Researcher: The target is a TfoX N-terminal domain-containing protein from Pseudomonadota.

Target sequence: MTADELAASVRADLAGVGDIREVKMFGGLGFMLNGNMIAAASRRGLLVRVGKDRQHEALAEPGAMEMRGRVMEGYIYVDPPALTGEAVGRWLRPAIAFVQTLPPKLPGQKPPRTKGKRE

Starting antibody Fv, numbered sequentially along each chain: VH: EVQLVQSGAEVKKPGSSVKVSCKASGGTFRDYYFSWVRQAPGQGLEWMGGITPYNGTTNYAQKFQGRVTITADESTSTAYMELSSLRSEDTAVYYCARYTYKNSPFSFYIASWGQGTLVTVSS VL: NFMLTQPHSVSESPGKTVTISCTRSSGNSKYNLFYWYQQRPGSAPTTVIYRNSNRPSGVPDRFSGSIDSSSNSASLTISGLKTEDEADYYCQSREGGSYYTVFGGGTKLTVL

A model of the two together, with the target as the first chain:
Amino acid sequence: MTADELAASVRADLAGVGDIREVKMFGGLGFMLNGNMIAAASRRGLLVRVGKDRQHEALAEPGAMEMRGRVMEGYIYVDPPALTGEAVGRWLRPAIAFVQTLPPKLPGQKPPRTKGKRE
Amino acid sequence: EVQLVQSGAEVKKPGSSVKVSCKASGGTFRDYYFSWVRQAPGQGLEWMGGITPYNGTTNYAQKFQGRVTITADESTSTAYMELSSLRSEDTAVYYCARYTYKNSPFSFYIASWGQGTLVTVSS
Amino acid sequence: NFMLTQPHSVSESPGKTVTISCTRSSGNSKYNLFYWYQQRPGSAPTTVIYRNSNRPSGVPDRFSGSIDSSSNSASLTISGLKTEDEADYYCQSREGGSYYTVFGGGTKLTVL
């Protein structure tokens, strides 16, 4: 599955979830729900925000990996070989459920554009 | 309802190979993980490996690495396990197992087992 | 790699409660998910507990699972024992983030 195919699959599975904005990040495409990141698609796989409370439980599942880098608590990567058929939708459900509990980050936050645009 | 129907019992000589089939009904075959578990007479369950039919990715227990080949054929909804260089210790019932995901990745567990295939390795 | 240790056998009377233990020899407690299977004589196994404490549809609620992270162990508890519960019981765990699977040696439950 290519990064573009993964992004298309995420977009389709997030249809109707709410105010979804797409932003360039992490060497791929990020998906924001009311200003909070919910997922990202890249060549490295699917980044999903499951939240701190479920992160360790999620890491027990096949293909789940810790995100390398700072301040990425509550996130995991799902490795491309594990992104079969309906797997993208299955991983998005806990991410949607978690992010919907977060307060919106609406005023003053704009999606980052290409290089140099923060946020 | 999902059912896993395995091929019939086999008697093999040492040094030969056996290929056991597992035909799945119900659900979309490529969406599931399949594994193979064997049980020698009077012994416990031993995981051999598995396959993700969607992309053909396989996983093998280290004990069987090099002797086991697991394949899947989406067109016939059938998983296969082939064990080569058979020895008398390979005499066992071989089970296929299908994992399920309900509406969450947190539902990954074996939901269905095949009926088992007895493979007897005798000189 | 790790091993799962179960008692070889347990027995108890109909109507009583039995607990079968499963201890994991090593591993990260973050990833200690346990699964339980019932196997009646001459039959394929069936799943009775997944992810420590969840029951598949159709499994009676008298089957329950629990874990003790401090001892790296799990327990299958069967209350209101019935003669039909006489079977072999296997625990199972995986290395976190992988498909690699280990079964315990099995416990023979006798219902007197």
């Amino acid at each position: 599955m290519t990064a573009d195919e993964l992004a298309a699959s995420v977009r389709a599975d997030l249809a109707g979830v709410g105010d979804i904005r797409e932003v360039k990040m992490f060497g791929g495409l990020g998906f924001m729900l009311n200003g909070n990141m919910i997922a990202a698609a890249s060549r490295r796989g699917l980044l999903v925000r499951v939240g701190k409370d479920r992160q360790h439980e999620a890491l027990a599942e096949p293909g789940a990996m810790e995100m390398r880098g700072r301040v990425m608590e509550g996130y995991i990567y799902v490795d491309p070989p594990a992104l079969t058929g309906e797997a993208v939708g299955r991983w998005l459900r806990p991410a949607i459920a978690f992010v919907q509990t977060l307060p919106p980050k609406l005023p003053g936050q704009k999606p980052p554009r290409t290089k140099g645009k923060r946020e | 309802e999902v059912q896993l129907v395995q091929s019939g019992a086999e008697v093999k000589k040492p040094g030969s190979s056996v290929k056991v089939s597992c035909k799945a009904s119900g659900g979309t075959f490529r969406d599931y993980y399949f594994s193979w578990v064997r049980q020698a007479p009077g012994q416990g369950l031993e995981w051999m490996g598995g396959i993700t039919p969607y992309n053909g990715t396989t996983n093998y227990a280290q004990k069987f690495q090099g002797r086991v080949t697991i394949t899947a054929d989406e067109s016939t909804s059938t998983a296969y396990m082939e064990l080569s260089s058979l020895r008398s210790e390979d005499t066992a019932v071989y089970y296929c197992a299908r994992y399920t995901y309900k509406n969450s990745p947190f539902s990954f567990y074996i939901a269905s087992w095949g009926q088992g295939t007895l493979v007897t390795v005798s000189s | 790699n790790f091993m799962l240790t179960q008692p070889h056998s347990v027995s108890e009377s109909p109507g009583k409660t039995v607990t079968i233990s499963c201890t994991r020899s090593s591993g990260n407690s973050k990833y200690n998910l346990f699964y339980w299977y019932q196997q009646r004589p001459g039959s394929a196994p069936t799943t009775v507990i997944y992810r420590n404490s969840n029951r598949p549809s159709g499994v009676p609620d008298r089957f329950s699972g629990s874990i003790d992270s401090s001892s790296n162990s799990a327990s299958l508890t069967i209350s209101g024992l019935k003669t039909e519960d006489e079977a072999d019981y296997y625990c199972q765990s995986r290395e976190g983030g992988s498909y690699y699977t280990v079964f315990g040696g099995g416990t023979k439950l006798t219902v007197l």

Modeller: All structures and binding effects here are computational predictions, with no experimental measurements behind them.

Researcher: Should I expect heavy Y54->L to boost binding?

Modeller: No, expect a decline from the starting design, which remains the current lead. In CDR-H2, the tyrosine lies against target T84 and G85, whereas the leucine candidate cannot be placed reliably on the target. A flat ring may cover that loop better than a branched side chain.

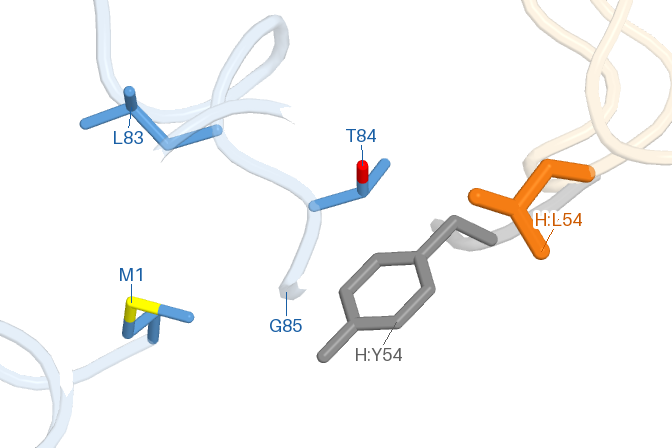
Heavy Y54->L near target T84 and G85, with the old side chain gray, the new one orange and target residues blue. The close-ups each come from a single predicted structure, whose polar contacts are dashed; the text counts only contacts that most of the models share.

Researcher: Does heavy P105->V + heavy F106->W cost us anything in binding?

Modeller: Yes, predicted binding drops. In CDR-H3, the proline rests against target R90, W91 and P94, and the phenylalanine sits among target R54, E57, A58, E61 and P94. The mutant has no dependable binding position. Tryptophan may be too bulky for that space, but this pair cannot separate the two effects.

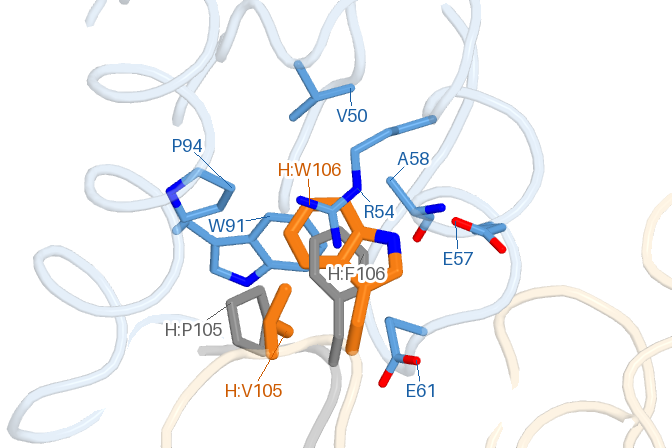
Heavy P105->V + heavy F106->W with target R54, E57, A58, E61, W91 and P94.

Researcher: Suppose heavy T57->M + light Y99->F were present. Would this become a poorer binder?

Modeller: Yes, a poorer one is predicted. Heavy T57 in CDR-H2 only grazes target P81, while light Y99 in CDR-L3 leans on target P62. The candidate's placement is too uncertain to show whether the longer methionine or the missing tyrosine hydroxyl is responsible.

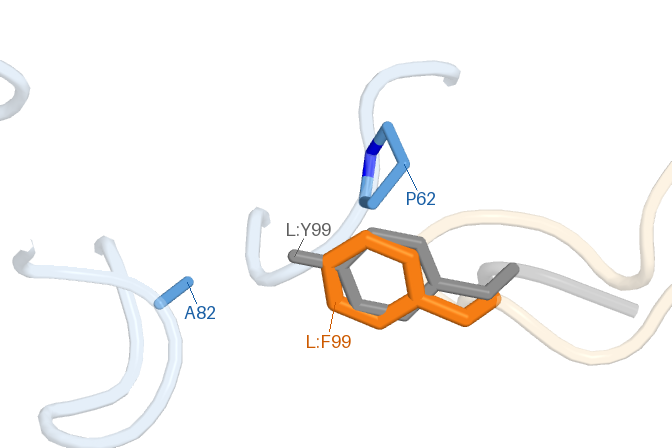
Light Y99->F with target P62 and A82.

Researcher: Should I expect heavy Y54->F + light L33->T to leave binding intact, or change it?

Modeller: Expect it roughly intact, so the current lead stays. Phenylalanine keeps the contacts with target T84 and G85, suggesting that the ring matters more than the hydroxyl. In CDR-L1, threonine hardly reaches target A60, where leucine rested. Light R51 also loses its salt bridge to target E61, with no evident net cost.

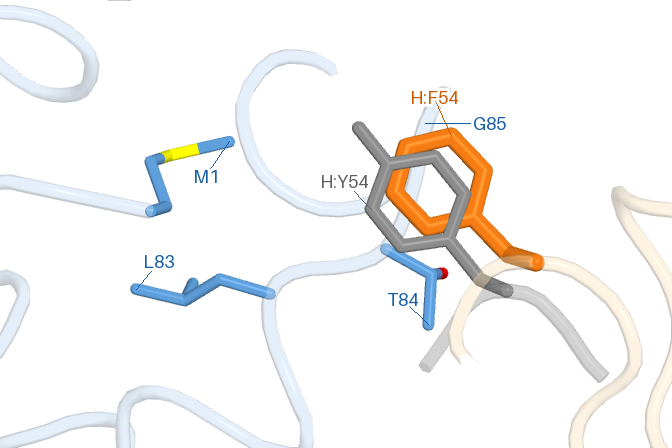
Heavy Y54->F beside target L83, T84 and G85.

Researcher: Does heavy N103->D + heavy P105->V hurt binding?

Modeller: No, it is predicted to help, and this candidate becomes the current lead. In CDR-H3, heavy D103 keeps the backbone hydrogen bond to target R93 but loses the packing there. Valine retains contact with target W91, reaches E61 and forms a backbone-to-backbone hydrogen bond with R90. Heavy S104 takes over contact with target P94. Meanwhile, light K30 loosens from target H56, and light R94 from target A60 and P62.

Valine has a backbone NH that proline lacks, and aspartate may suit the nearby arginines, so either could contribute. Valine's presence here also makes tryptophan the likelier problem in the earlier pair.

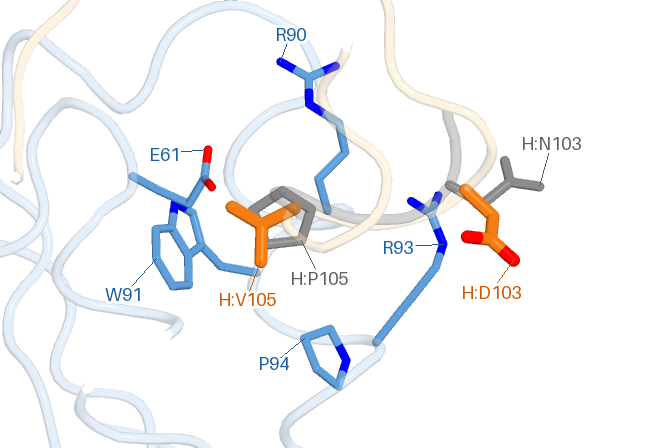
Heavy N103->D + heavy P105->V with target E61, R90, W91, R93 and P94.

Researcher: If light Y31->R were made, would binding suffer?

Modeller: No, predicted binding actually improves, and the mutation joins the current lead. The CDR-L1 tyrosine rests on target H56. Arginine keeps that contact, lies along target L59 and forms a salt bridge with target E66. Its length and positive tip probably suit this partly nonpolar, partly acidic patch.

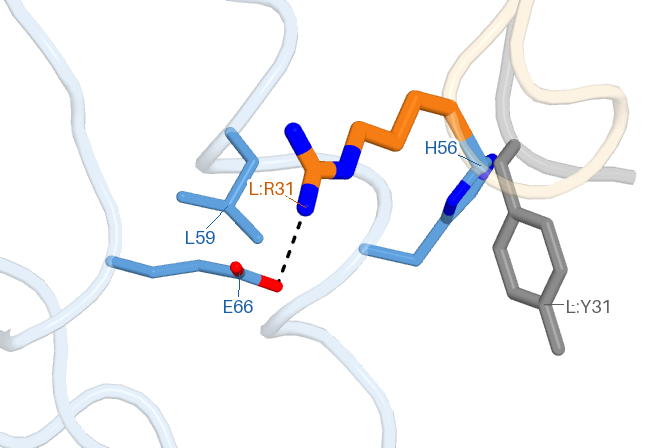
Light Y31->R with target H56, L59 and E66.

Researcher: Should I expect light S98->N to boost binding?

Modeller: No, expect a decline. The CDR-L3 serine skims target A60 and P62, while asparagine makes no lasting contact. Light G97 loses its backbone hydrogen bond with target A60, and heavy Y54 loses contact with target G85. Light R94 regains its bond to target A60, and heavy D31 no longer sits near the like-charged target E86, but these apparently do not compensate. The mutation may shift how the loop sits.

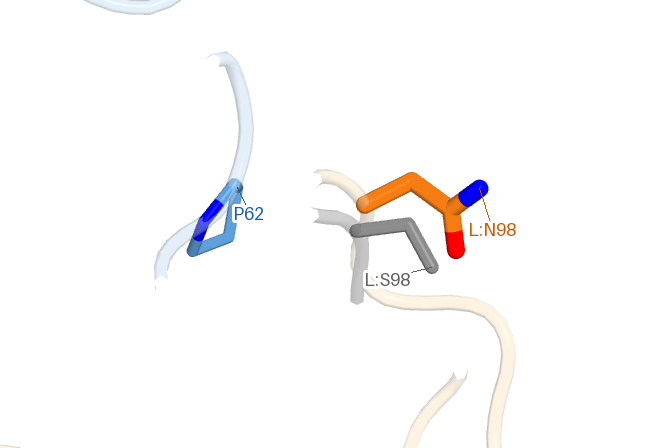
Light S98->N near target P62.

Researcher: Does light R31->F + light G97->I cost us anything in binding?

Modeller: Yes, the predicted loss is large. No trustworthy arrangement of the complex emerges. Phenylalanine cannot replace the arginine's salt bridge to target E66. The CDR-L3 glycine hydrogen-bonds, backbone to backbone, with target L59, A60 and G63, an approach that probably leaves little room for isoleucine. Either mutation, or both, could be responsible.

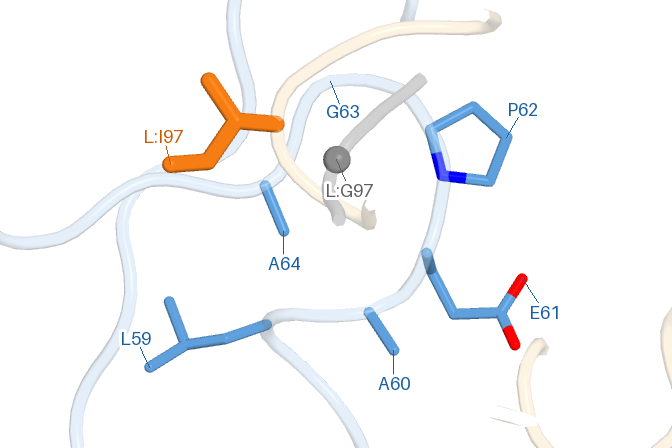
Light G97->I beside the target stretch from L59 to A64.

Researcher: Suppose light K30->R were present. Would the antibody bind more poorly?

Modeller: No, it is predicted to be about as good as before, and the current lead keeps lysine. In CDR-L1, arginine settles against target H56, which lysine only brushes, but light R31 loses its salt bridge to target E66. The two changes may offset each other.

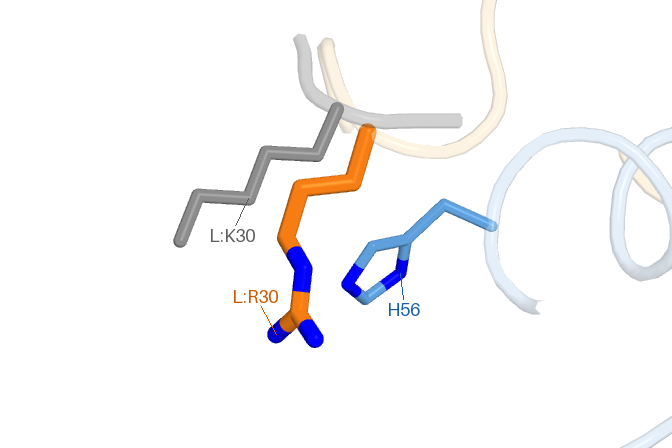
Light K30->R next to target H56.

Researcher: Should I expect heavy Y54->H + light R51->Q to leave binding intact, or change it?

Modeller: Expect a change for the worse. Light R51 in CDR-L2 lies against target E57 and E61, forms salt bridges with both and hydrogen-bonds to the E57 backbone. Glutamine offers only a hydrogen bond to E61. Histidine keeps target T84 but loses G85, and light R31 trades its bridge to target E66 for a bond to the target L59 backbone. Removing a positive charge beside the glutamates is a plausible cause, though it is not isolated here.

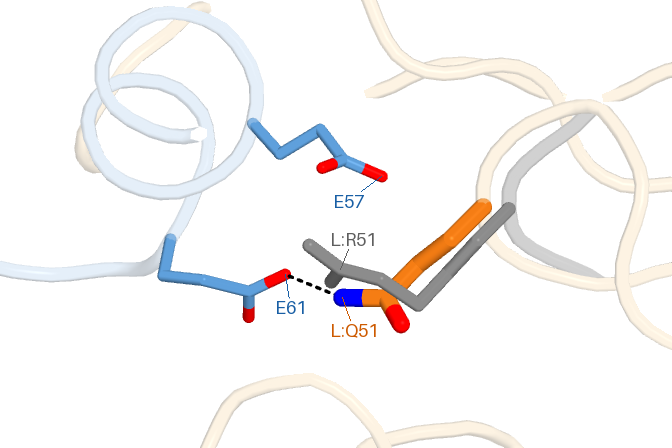
Light R51->Q with target E57 and E61.

Researcher: Does heavy V105->N hurt binding?

Modeller: Yes, it hurts predicted binding badly. Valine nestles against target R90 and W91 and bonds to the R90 backbone, whereas the asparagine candidate finds no convincing placement. Asparagine also has a backbone NH, so the likely trouble is its polar side chain in a spot that accepts nonpolar valine or proline.

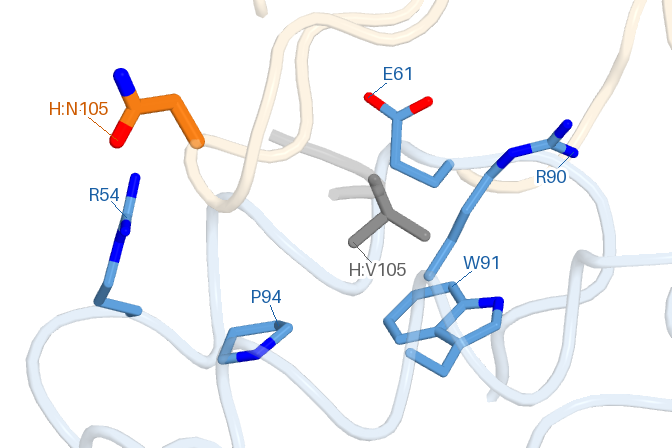
Heavy V105->N laid onto the earlier design's pose, with target R54, E61, R90, W91 and P94.

Researcher: If light S98->I were made, would binding suffer?

Modeller: Yes, it is predicted to suffer greatly. Isoleucine makes fuller contact with target P62 than serine does, but light G97 loses its backbone bond with target G63, and light R31 its salt bridge to target E66. As with asparagine, a larger side chain here seems to disturb its neighbours' bonds.

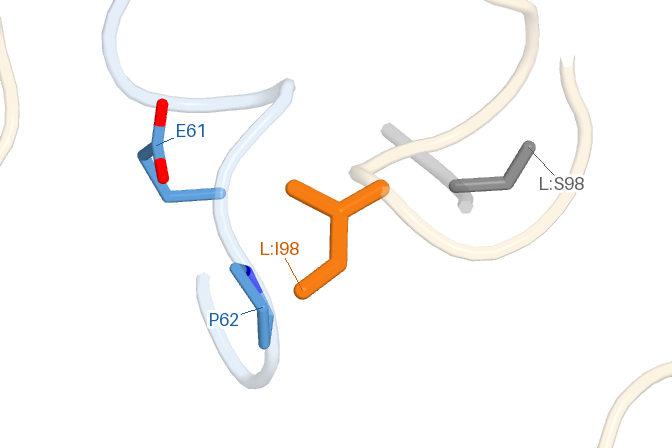
Light S98->I with target E61 and P62, the old binder laid onto the new pose.

Researcher: Should I expect heavy D31->E + heavy V105->P to boost binding?

Modeller: No, expect little change, so neither is carried forward. In CDR-H1, the longer glutamate reaches target T84, G85 and E86, hydrogen-bonding to T84 and the backbones of the other two, though it stays near E86's negative charge. Proline touches target R90, W91 and P94 but gives up the backbone bond to R90.

Elsewhere, heavy T57 meets target P81, heavy F106 meets target W91, and light R94 bonds to target A60. Against that, heavy S104 leaves target P94, light R94 loses its bridge to target E61, and light G97 its bond with target A60. Gains and losses may simply cancel.

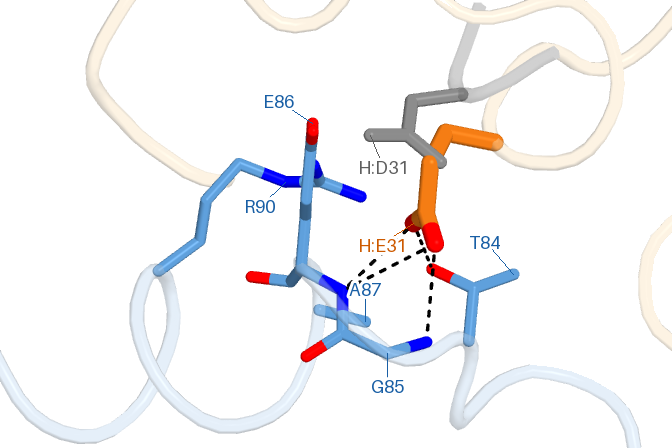
Heavy D31->E with target T84, G85, E86 and R90.

Researcher: Does heavy F108->H + light S98->T cost us anything in binding?

Modeller: No, it brings a large predicted gain, and this candidate becomes the current lead. The CDR-H3 phenylalanine scarcely meets target E61, while histidine both rests against it and hydrogen-bonds to it. Threonine, like serine, only skims target A60 and P62. Light R31 exchanges its bridge to target E66 for bonds to the backbones of target L59 and A64, and light R94 bonds to the target A60 backbone. A polar partner for E61 is an appealing explanation, but threonine may also help seat the light-chain loops.

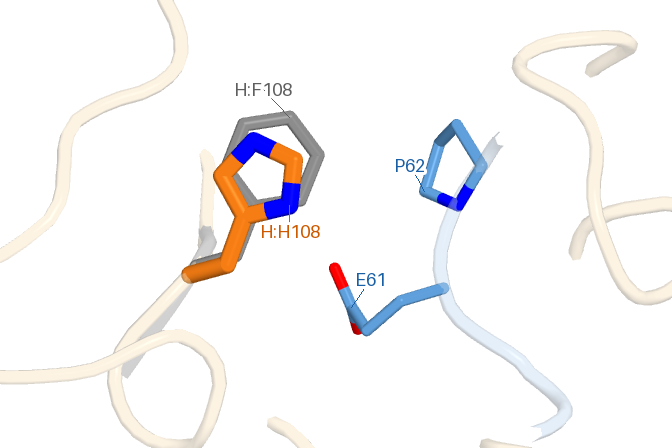
Heavy F108->H with target E61 and P62.

Researcher: Suppose heavy S104->T + light K30->R were present. Would this become a poorer binder?

Modeller: No, predicted binding is about as good as before, and the current lead is unchanged. In CDR-H3, threonine rests on target P94 just as serine does. Arginine turns a faint touch on target H56 into close contact and a hydrogen bond. The contacts do not explain why that brings no benefit.

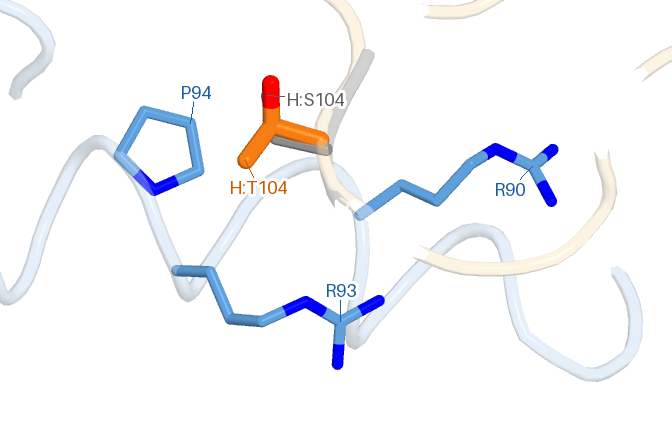
Heavy S104->T with target R90, R93 and P94.

Researcher: Which design is best overall?

Modeller: The one carrying heavy N103->D + heavy P105->V + heavy F108->H + light Y31->R + light S98->T. It is predicted to bind far better than the starting design, and its interface is modelled with confidence.

Final sequence: VH: EVQLVQSGAEVKKPGSSVKVSCKASGGTFRDYYFSWVRQAPGQGLEWMGGITPYNGTTNYAQKFQGRVTITADESTSTAYMELSSLRSEDTAVYYCARYTYKDSVFSHYIASWGQGTLVTVSS VL: NFMLTQPHSVSESPGKTVTISCTRSSGNSKRNLFYWYQQRPGSAPTTVIYRNSNRPSGVPDRFSGSIDSSSNSASLTISGLKTEDEADYYCQSREGGTYYTVFGGGTKLTVL

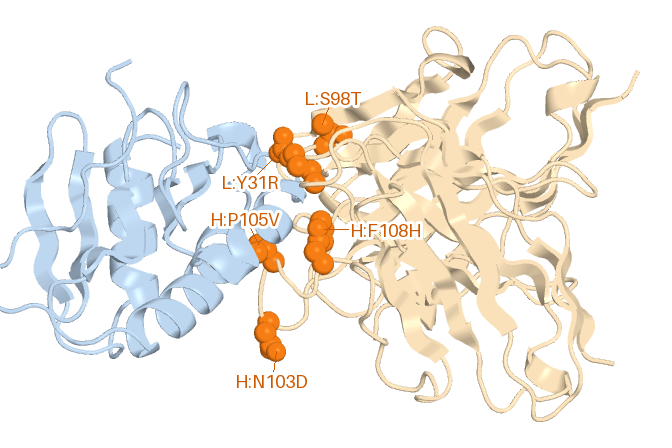
The whole final complex, with the target pale blue, the binder pale orange and side chains that differ from the start as orange spheres.

Researcher: What does this target want from a binder?

Modeller: Around target E57 and E61, the predictions favor positive charges and hydrogen-bond donors, supplied by light R51, light R94 and heavy H108. Along the target backbone from L59 to A64, they favor a long donor, arginine, at light 31 and a close approach by light G97, with serine or threonine at light 98. Light Y99 covers target P62.

Against target R90 and W91, they favor a compact nonpolar residue at heavy 105, with heavy F106 sitting between the target helices and heavy D103 bonding to target R93 through the backbone. Over target T84 and G85, they favor tyrosine or phenylalanine at heavy 54.

The predictions argue against leucine at heavy 54, asparagine at heavy 105, and asparagine or isoleucine at light 98. Tryptophan at heavy 106, isoleucine at light 97 and glutamine at light 51 are suspect too, though each appears only in a pair. Extra contact at light 30 brings no predicted gain, and added bulk is disfavored where it disturbs CDR-L3's hydrogen bonds to the target backbone.